Biochemist: The target is a DUF222 domain-containing protein from Actinomycetes, possibly just one domain of it: MAETSPIRAVSSAPPQHQQQQQQQQQQQQQQQPSTSAAAYARAQADLVAALTGTAPVPPGFDPDRIEIARNALLRKRAGEIARHWPRLRAELGEGFQVEFAEWAAHRPTGGAWRDGWDFARSLRARAVLTGIAAQELVERELLFRYDGTRPPRRRRAPGMARVNGHLLVQIAGHIRLFRL

The starting nanobody, numbered sequentially along its chain, is: QVQLVESGGGLVQAGGSLRLACIASGRTSRLYYMAWFRQAPGKEREFVAAIRRISGKAYYGESVKGRFTISRDNAKNTVYLQMNRLKPEDTAVYFCAAIPRFSKNTDDAEVYDFWGQGTQVTVSS

Modelled complex:
């Protein structure tokens, strides 16, 4: 449910420069008396970015071990999404983890609920979201408003949508299905 | 049930090109991979290329990598095999195959449920 990733790597980084004409000399800032804490924070951020696939592997790290860790994190993310998006998981079957991992390889997490939403929307955009997974997305879209960046918010107004030969109607947080 | 029909085979001189097509019909929305295999007389069936429906990721046998390209049109349920720089060794019957589930062994003919009748490709020297 948090808007930021559990790691909070880049989107919440401290502002570099309310005080900082000097910011363009990153190496000099690392040499200031307070710079050991700042240097450590930057090294940690660089490692997190590499683990999420959004930056190169930092110097001093084994790329093969980083890749192993990245893959383990992607598997964990996929498992967490499956709990929030069980029909998406079921529809893709044994391929769910691989399909998600490839899609998410360079995408930081926004939390399991949002990650599954973004992933499902990407499948719909490519016309490959089908069956019970397509219905799951439509139901979430009818119940919640989600703009891709902020946490989903429950819709207050009723709505309806079609999927898989059914009409789905949402009133007061309840969905009814009608075969067409 | 899924039916697969290949087309585009024929006779071509070495160095030439051909484009094969495989049209899927029936319950095609659940096909996970579509692939090409080939079989020369007296030889076992050989993996040529596969494409995964969800991601569009393509896989190639070593003997054709760099010369052949697999692609698909999901709206037409059609998979294409563009074959460039053909060699006499590419002479074979080319089969389209499909599987309705994820598999790690997409280069293994035994995992494929549906097969076309094949189309002959002959590359003359």
């Amino acid at each position: 449910m948090a808007e930021t990733s559990p790691i909070r790597a880049v989107s919440s980084a401290p502002p570099q420069h309310q005080q900082q004409q000097q910011q363009q000399q990153q190496q000099q800032q690392q040499q200031q008396p307070s710079t050991s804490a700042a240097a450590y924070a930057r090294a940690q951020a660089d490692l997190v970015a590499a683990l999420t696939g959004t930056a190169p592997v930092p110097p001093g790290f084994d790329p093969d071990r980083i890749e192993i860790a990245r893959n383990a994190l992607l598997r964990k993310r996929a498992g967490e999404i499956a709990r929030h998006w069980p029909r998406l998981r079921a529809e893709l079957g044994e391929g769910f983890q691989v399909e998600f991992a490839e899609w998410a390889a360079h995408r930081p997490t926004g939390g399991a609920w949002r990650d599954g939403w973004d992933f499902a929307r990407s499948l719909r955009a490519r016309a490959v979201l089908t069956g019970i997974a397509a219905q799951e997305l439509v139901e979430r879209e009818l119940l919640f408003r989600y703009d891709g960046t902020r946490p989903p918010r429950r819709r207050r107004a009723p709505g309806m949508a079609r999927v898989n030969g059914h009409l789905l109607v949402q009133i007061a947080g309840h969905i009814r299905l009608f075969r067409l | 049930q899924v039916q697969l029909v290949e087309s585009g085979g024929g006779l071509v001189q070495a160095g030439g090109s051909l484009r094969l097509a495989c049209i899927a019909s029936g319950r095609t929305s659940r096909l996970y991979y579509m692939a090409w295999f080939r079989q020369a007389p007296g030889k076992e069936r050989e993996f040529v290329a596969a494409i995964r429906r969800i991601s569009g990721k393509a896989y190639y046998g070593e003997s054709v990598k760099g010369r052949f390209t697999i692609s698909r049109d999901n709206a037409k349920n059609t998979v294409y095999l563009q074959m460039n720089r053909l060699k006499p060794e590419d002479t074979a019957v080319y089969f389209c195959a499909a599987i309705p589930r994820f598999s790690k062994n997409t280069d293994d003919a035994e995992v494929y449920d549906f097969w076309g009748q094949g189309t002959q490709v002959t590359v003359s020297s």

Structural biologist: Every structure and outcome here comes from computation, not from measurement.

Biochemist: What does R53->G/I54->F/F102->Q do to the nanobody?

Structural biologist: It ranks far worse than the start, which remains our reference, and has no reliable binding pose. In the start, CDR2's R53 only grazes target V128 and T130, while I54 packs against target E99 and V128 and makes a backbone hydrogen bond with R126. CDR3's F102 lies against target E94, G95 and V98. Polar glutamine may suit that patch poorly, but the three mutations can't be separated.

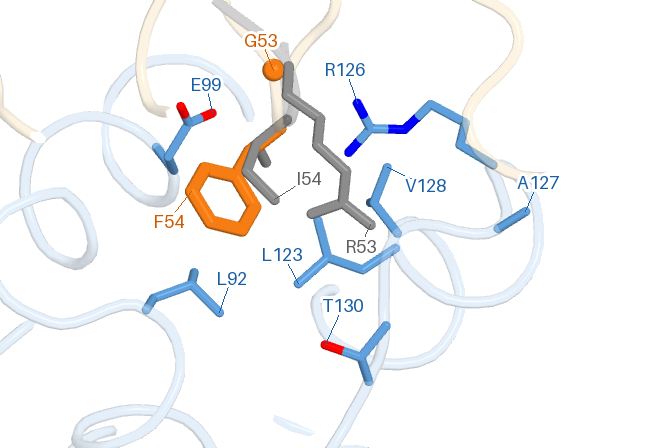
R53->G/I54->F near target E99, R126, V128 and T130, with old side chains gray, new ones orange and target residues blue. The close-ups each come from a single predicted structure, whose polar contacts are dashed; some don't hold up in repeat predictions, and the text doesn't count them.

Biochemist: And I54->V/F102->S?

Structural biologist: Predicted affinity is much lower, and the placement is uncertain. Both mutations shrink hydrophobic side chains, probably leaving less to cover target V128 and V98.

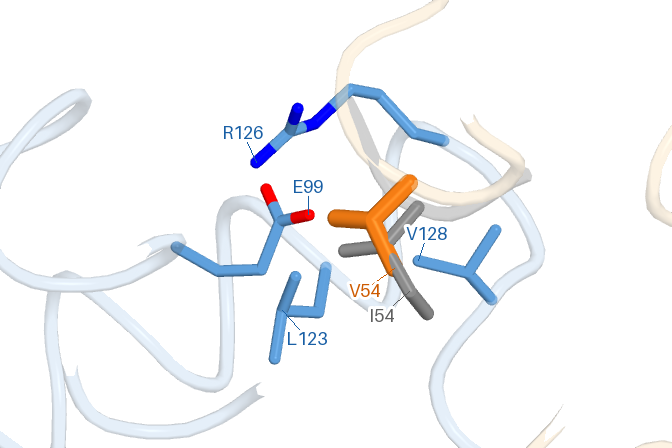
I54->V with target E99, L123, R126 and V128.

Biochemist: What about R52->Q/S55->F in CDR2?

Structural biologist: That design ranks far worse, with no dependable pose. The binder's R52 packs against target E99 and forms salt bridges with both E99 and E102, neighbors on one helical face. Neutral glutamine cannot supply that charge. Binder S55 only brushes those glutamates and R126, and phenylalanine could crowd the spot.

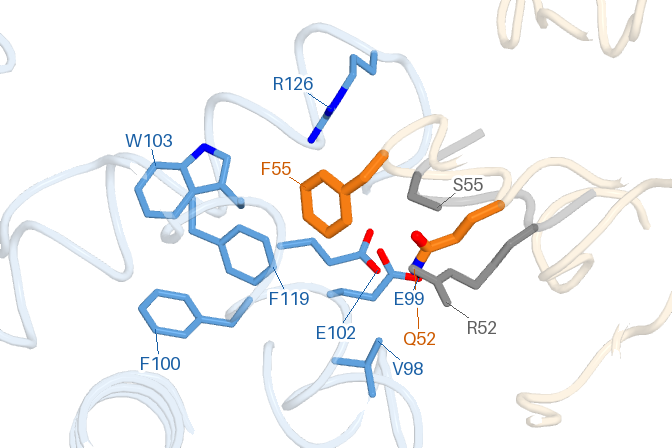
R52->Q/S55->F with target E99, E102 and R126.

Biochemist: How does R52->D/R53->M/F102->W fare?

Structural biologist: Much worse in the ranking, and no clear complex emerges. Aspartate would face two target glutamates with their own charge, and CDR2 loses a second arginine too. Whether tryptophan alone could replace the binder's F102 remains open.

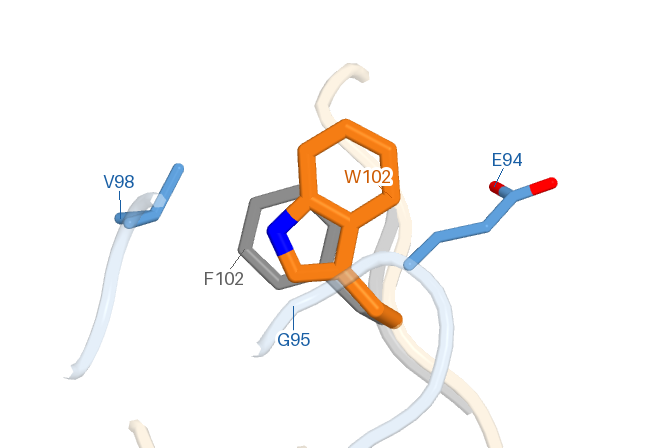
F102->W laid onto the earlier design's pose, with target E94, G95 and V98.

Biochemist: Suppose we take R30->F/R52->S/R53->N/S55->K.

Structural biologist: Predicted affinity falls a long way, leaving the pose unresolved. Three binder arginines go, including CDR1's R30, which just reaches target E91. Any charge the new lysine offers the acidic helix evidently isn't enough in this combination.

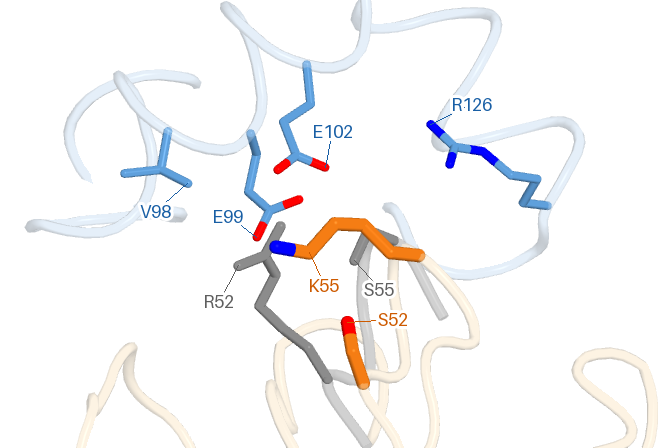
R52->S/S55->K with target V98, E99, E102 and R126.

Biochemist: And R52->K/I54->L/S55->T/F102->I?

Structural biologist: This also ranks far worse and cannot be placed with confidence. Lysine keeps the charge but lacks arginine's broad guanidinium group, which may matter for bridging target E99 and E102. Two of the binder's packing residues change shape as well, so that is only an inference.

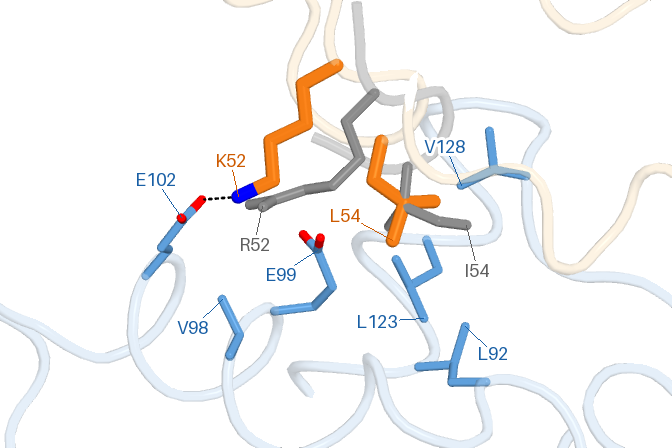
R52->K/I54->L with target L92, E99, E102 and V128.

Biochemist: What happens with R30->K/M34->T in CDR1?

Structural biologist: Predicted affinity is higher, and this becomes the reference. Binder R30 had a marginal contact with target E91, and K30 has no consistent one here. Position 34 stays clear of the target as either residue. The contacts don't explain the gain.

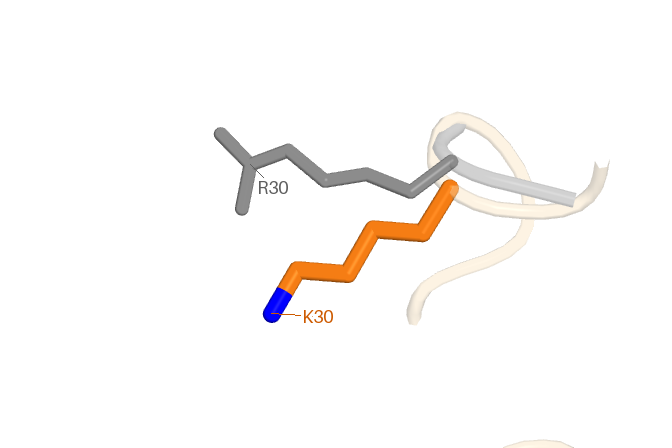
R30->K with the old binder laid onto the new pose, and no target residue close enough to draw.

Biochemist: On that background, S29->G/R52->T/T106->Y?

Structural biologist: It ranks far below the reference, without a trustworthy pose. In the reference, binder S29 rests against target T130, and binder T106 makes no lasting contact. Glycine removes a small packing group, but I suspect the larger cost is threonine's inability to form R52's salt bridges.

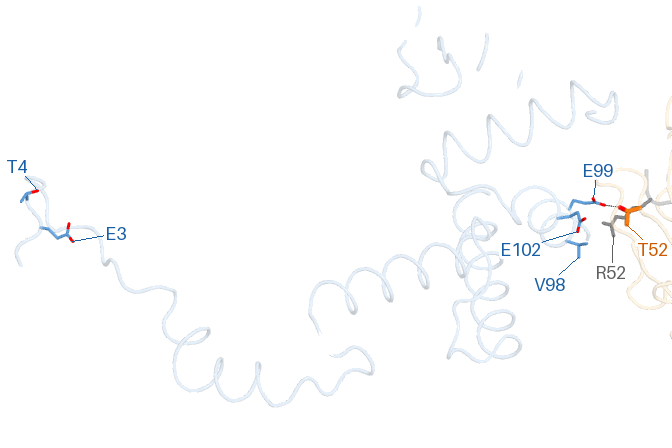
R52->T with target V98, E99 and E102.

Biochemist: How about Y33->H/K57->R/F102->L?

Structural biologist: It ranks worse, so the reference stands. Binder K57 forms a salt bridge with target E102, which R57 hardly reaches. Leucine at binder 102 still packs on target G95 and V98 but loses E94, perhaps because it covers less surface than a flat ring. Neither residue at binder 33 holds a target contact. Binder S55 gains a backbone hydrogen bond with target E99, apparently too little to compensate.

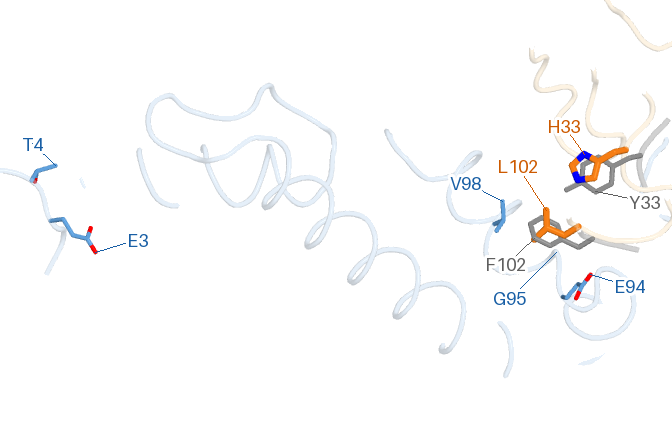
Y33->H/F102->L with target E94, G95 and V98.

Biochemist: And Y33->N/S55->Y/F102->Y?

Structural biologist: Predicted affinity is far lower, with no settled binding mode. In this reference, binder S55 has a backbone hydrogen bond with target R126, and a bulky ring might disturb that close approach. The added hydroxyl at binder 102 or the lost ring at 33 could also contribute.

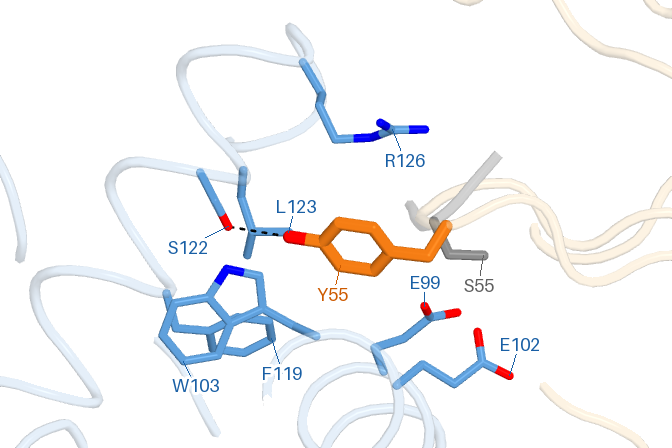
S55->Y with target E99, E102, L123 and R126.

Biochemist: What does S55->Q/K57->N give?

Structural biologist: A much worse ranking and a doubtful pose. Asparagine is too short and uncharged to reproduce the binder's K57 salt bridge with target E102, while glutamine needs more room than serine near target R126. Either could be responsible.

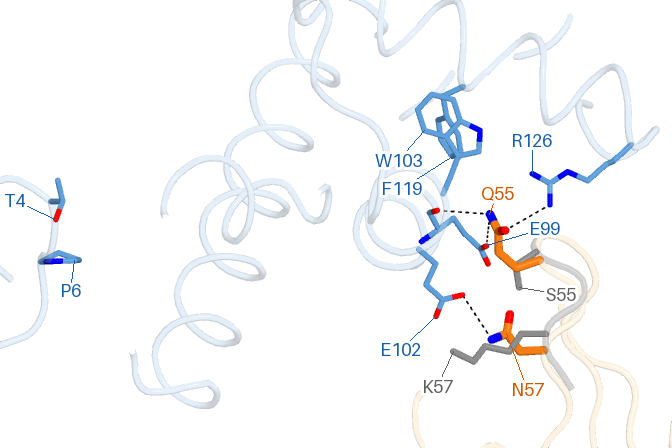
S55->Q/K57->N with target E99, E102 and R126.

Biochemist: What about I99->L/R101->K/E110->G in CDR3?

Structural biologist: This ranks better and takes over as the reference. None of these binder positions touches the target consistently, before or after, so the contacts offer no explanation. An effect on loop shape is conceivable, as is a benefit from shedding negative charge when facing an acidic site.

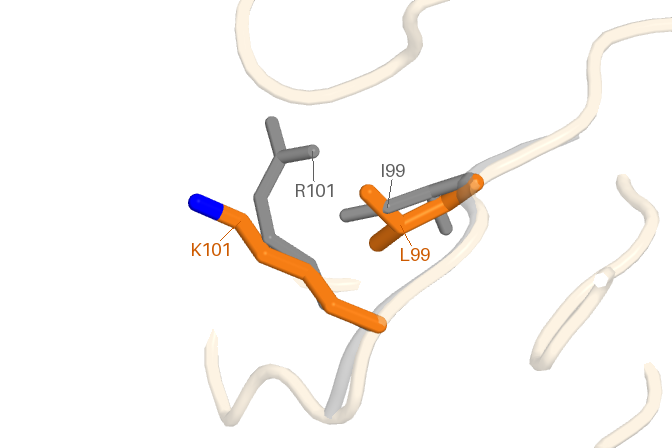
I99->L/R101->K, with no target residue near enough to draw.

Biochemist: From there, K30->T/Y32->M/R52->G?

Structural biologist: Predicted affinity drops sharply, and no convincing pose remains. In the current reference, binder K30 does form a salt bridge with target E91, and binder Y32 both packs against target E99 and hydrogen bonds to it. The replacements lack the charge and hydroxyl for those bonds, and glycine removes R52's side chain altogether.

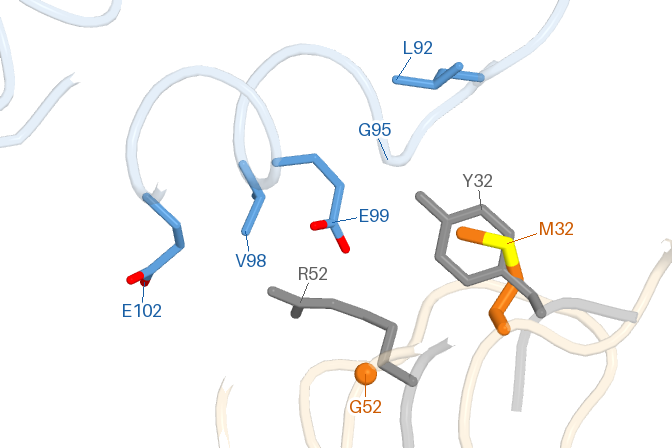
Y32->M/R52->G with target L92, V98, E99 and E102.

Biochemist: And R52->V/S55->I?

Structural biologist: It ranks far worse, its position on the target undetermined. Binder S55 only skims target E99, E102 and R126 in this reference, but R52 still bridges the glutamates. Two branched hydrocarbons would offer those charged groups no partner.

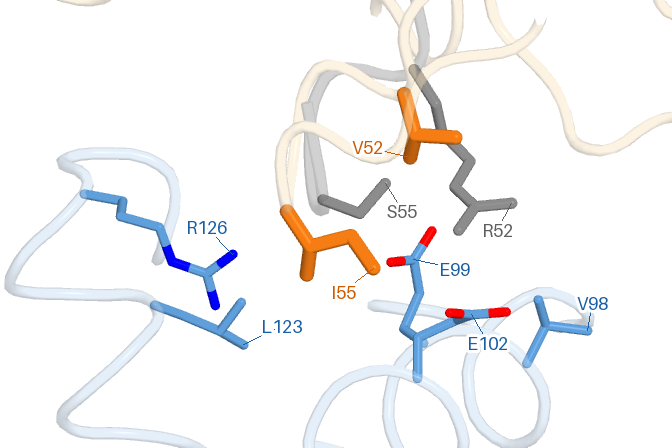
R52->V/S55->I with target E99, E102 and R126.

Biochemist: How does Y32->N/R52->V/F102->S compare?

Structural biologist: Its predicted affinity is much lower, again without a credible pose. The binder gives up the tyrosine and arginine that hold target E99, plus the ring over G95 and V98. The smaller replacements probably cannot cover that helix.

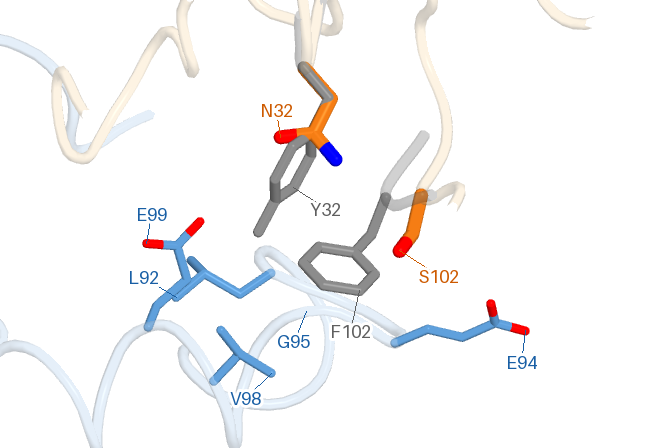
Y32->N/F102->S laid onto the earlier design's pose, with target E94, G95, V98 and E99.

Biochemist: What about S29->D/I54->Y/D108->S/D113->L?

Structural biologist: Predicted affinity is higher, making this the reference. Binder Y54 keeps isoleucine's contacts with target E99, V128 and R126, and also reaches L92 and L123. Binder R53 now packs on target V128. Meanwhile binder D29 gives up serine's contact with target T130 and sits near the like-charged E91, a possible cost. Binder positions 108 and 113 have no steady contact before or after, though each loses a negative charge. The broader hydrophobic packing is a plausible source of the gain, but it isn't isolated, and the earlier design with phenylalanine at 54, among other mutations, ranked far worse.

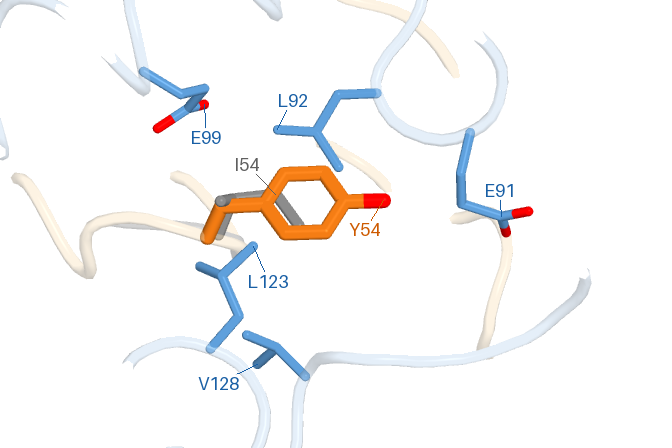
I54->Y with target L92, E99, L123 and V128.

Biochemist: Which design is best overall?

Structural biologist: That last one, combining R30->K/M34->T, I99->L/R101->K/E110->G and S29->D/I54->Y/D108->S/D113->L. It ranks far better than the start and has a confidently predicted interface.

Its sequence is: QVQLVESGGGLVQAGGSLRLACIASGRTDKLYYTAWFRQAPGKEREFVAAIRRYSGKAYYGESVKGRFTISRDNAKNTVYLQMNRLKPEDTAVYFCAALPKFSKNTDSAGVYLFWGQGTQVTVSS

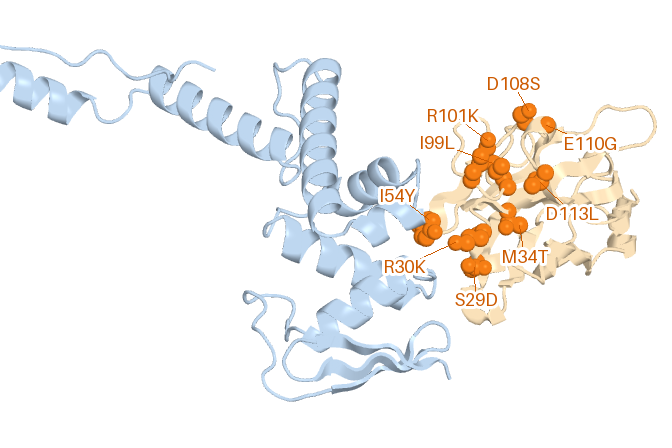
The whole final complex, with the target pale blue, the binder pale orange and side chains that differ from the start as orange spheres.

Biochemist: So what does this target want from a binder?

Structural biologist: The predictions favor positive charge facing its glutamates, with aromatic packing alongside. Binder R52 bridges target E99 and E102, K57 pairs with E102, K30 pairs with E91, and Y32 hydrogen bonds to E99. Binder F102 covers target E94, G95 and V98, while Y54 spans L92, E99, L123 and V128, with R53 also on V128. Small binder S55 makes backbone hydrogen bonds with target E99 and R126, and framework N74 hydrogen bonds to the backbone of target R126 and packs on A127.

They argue against replacing the binder's R52, Y32, K57 or F102, or enlarging S55, since every design doing so ranks worse, although none tests one mutation alone. Binder D29, close to target E91, is no feature to copy on this evidence. The favored designs keep the charged and aromatic core, vary residues around it, and in the best case extend the packing at position 54.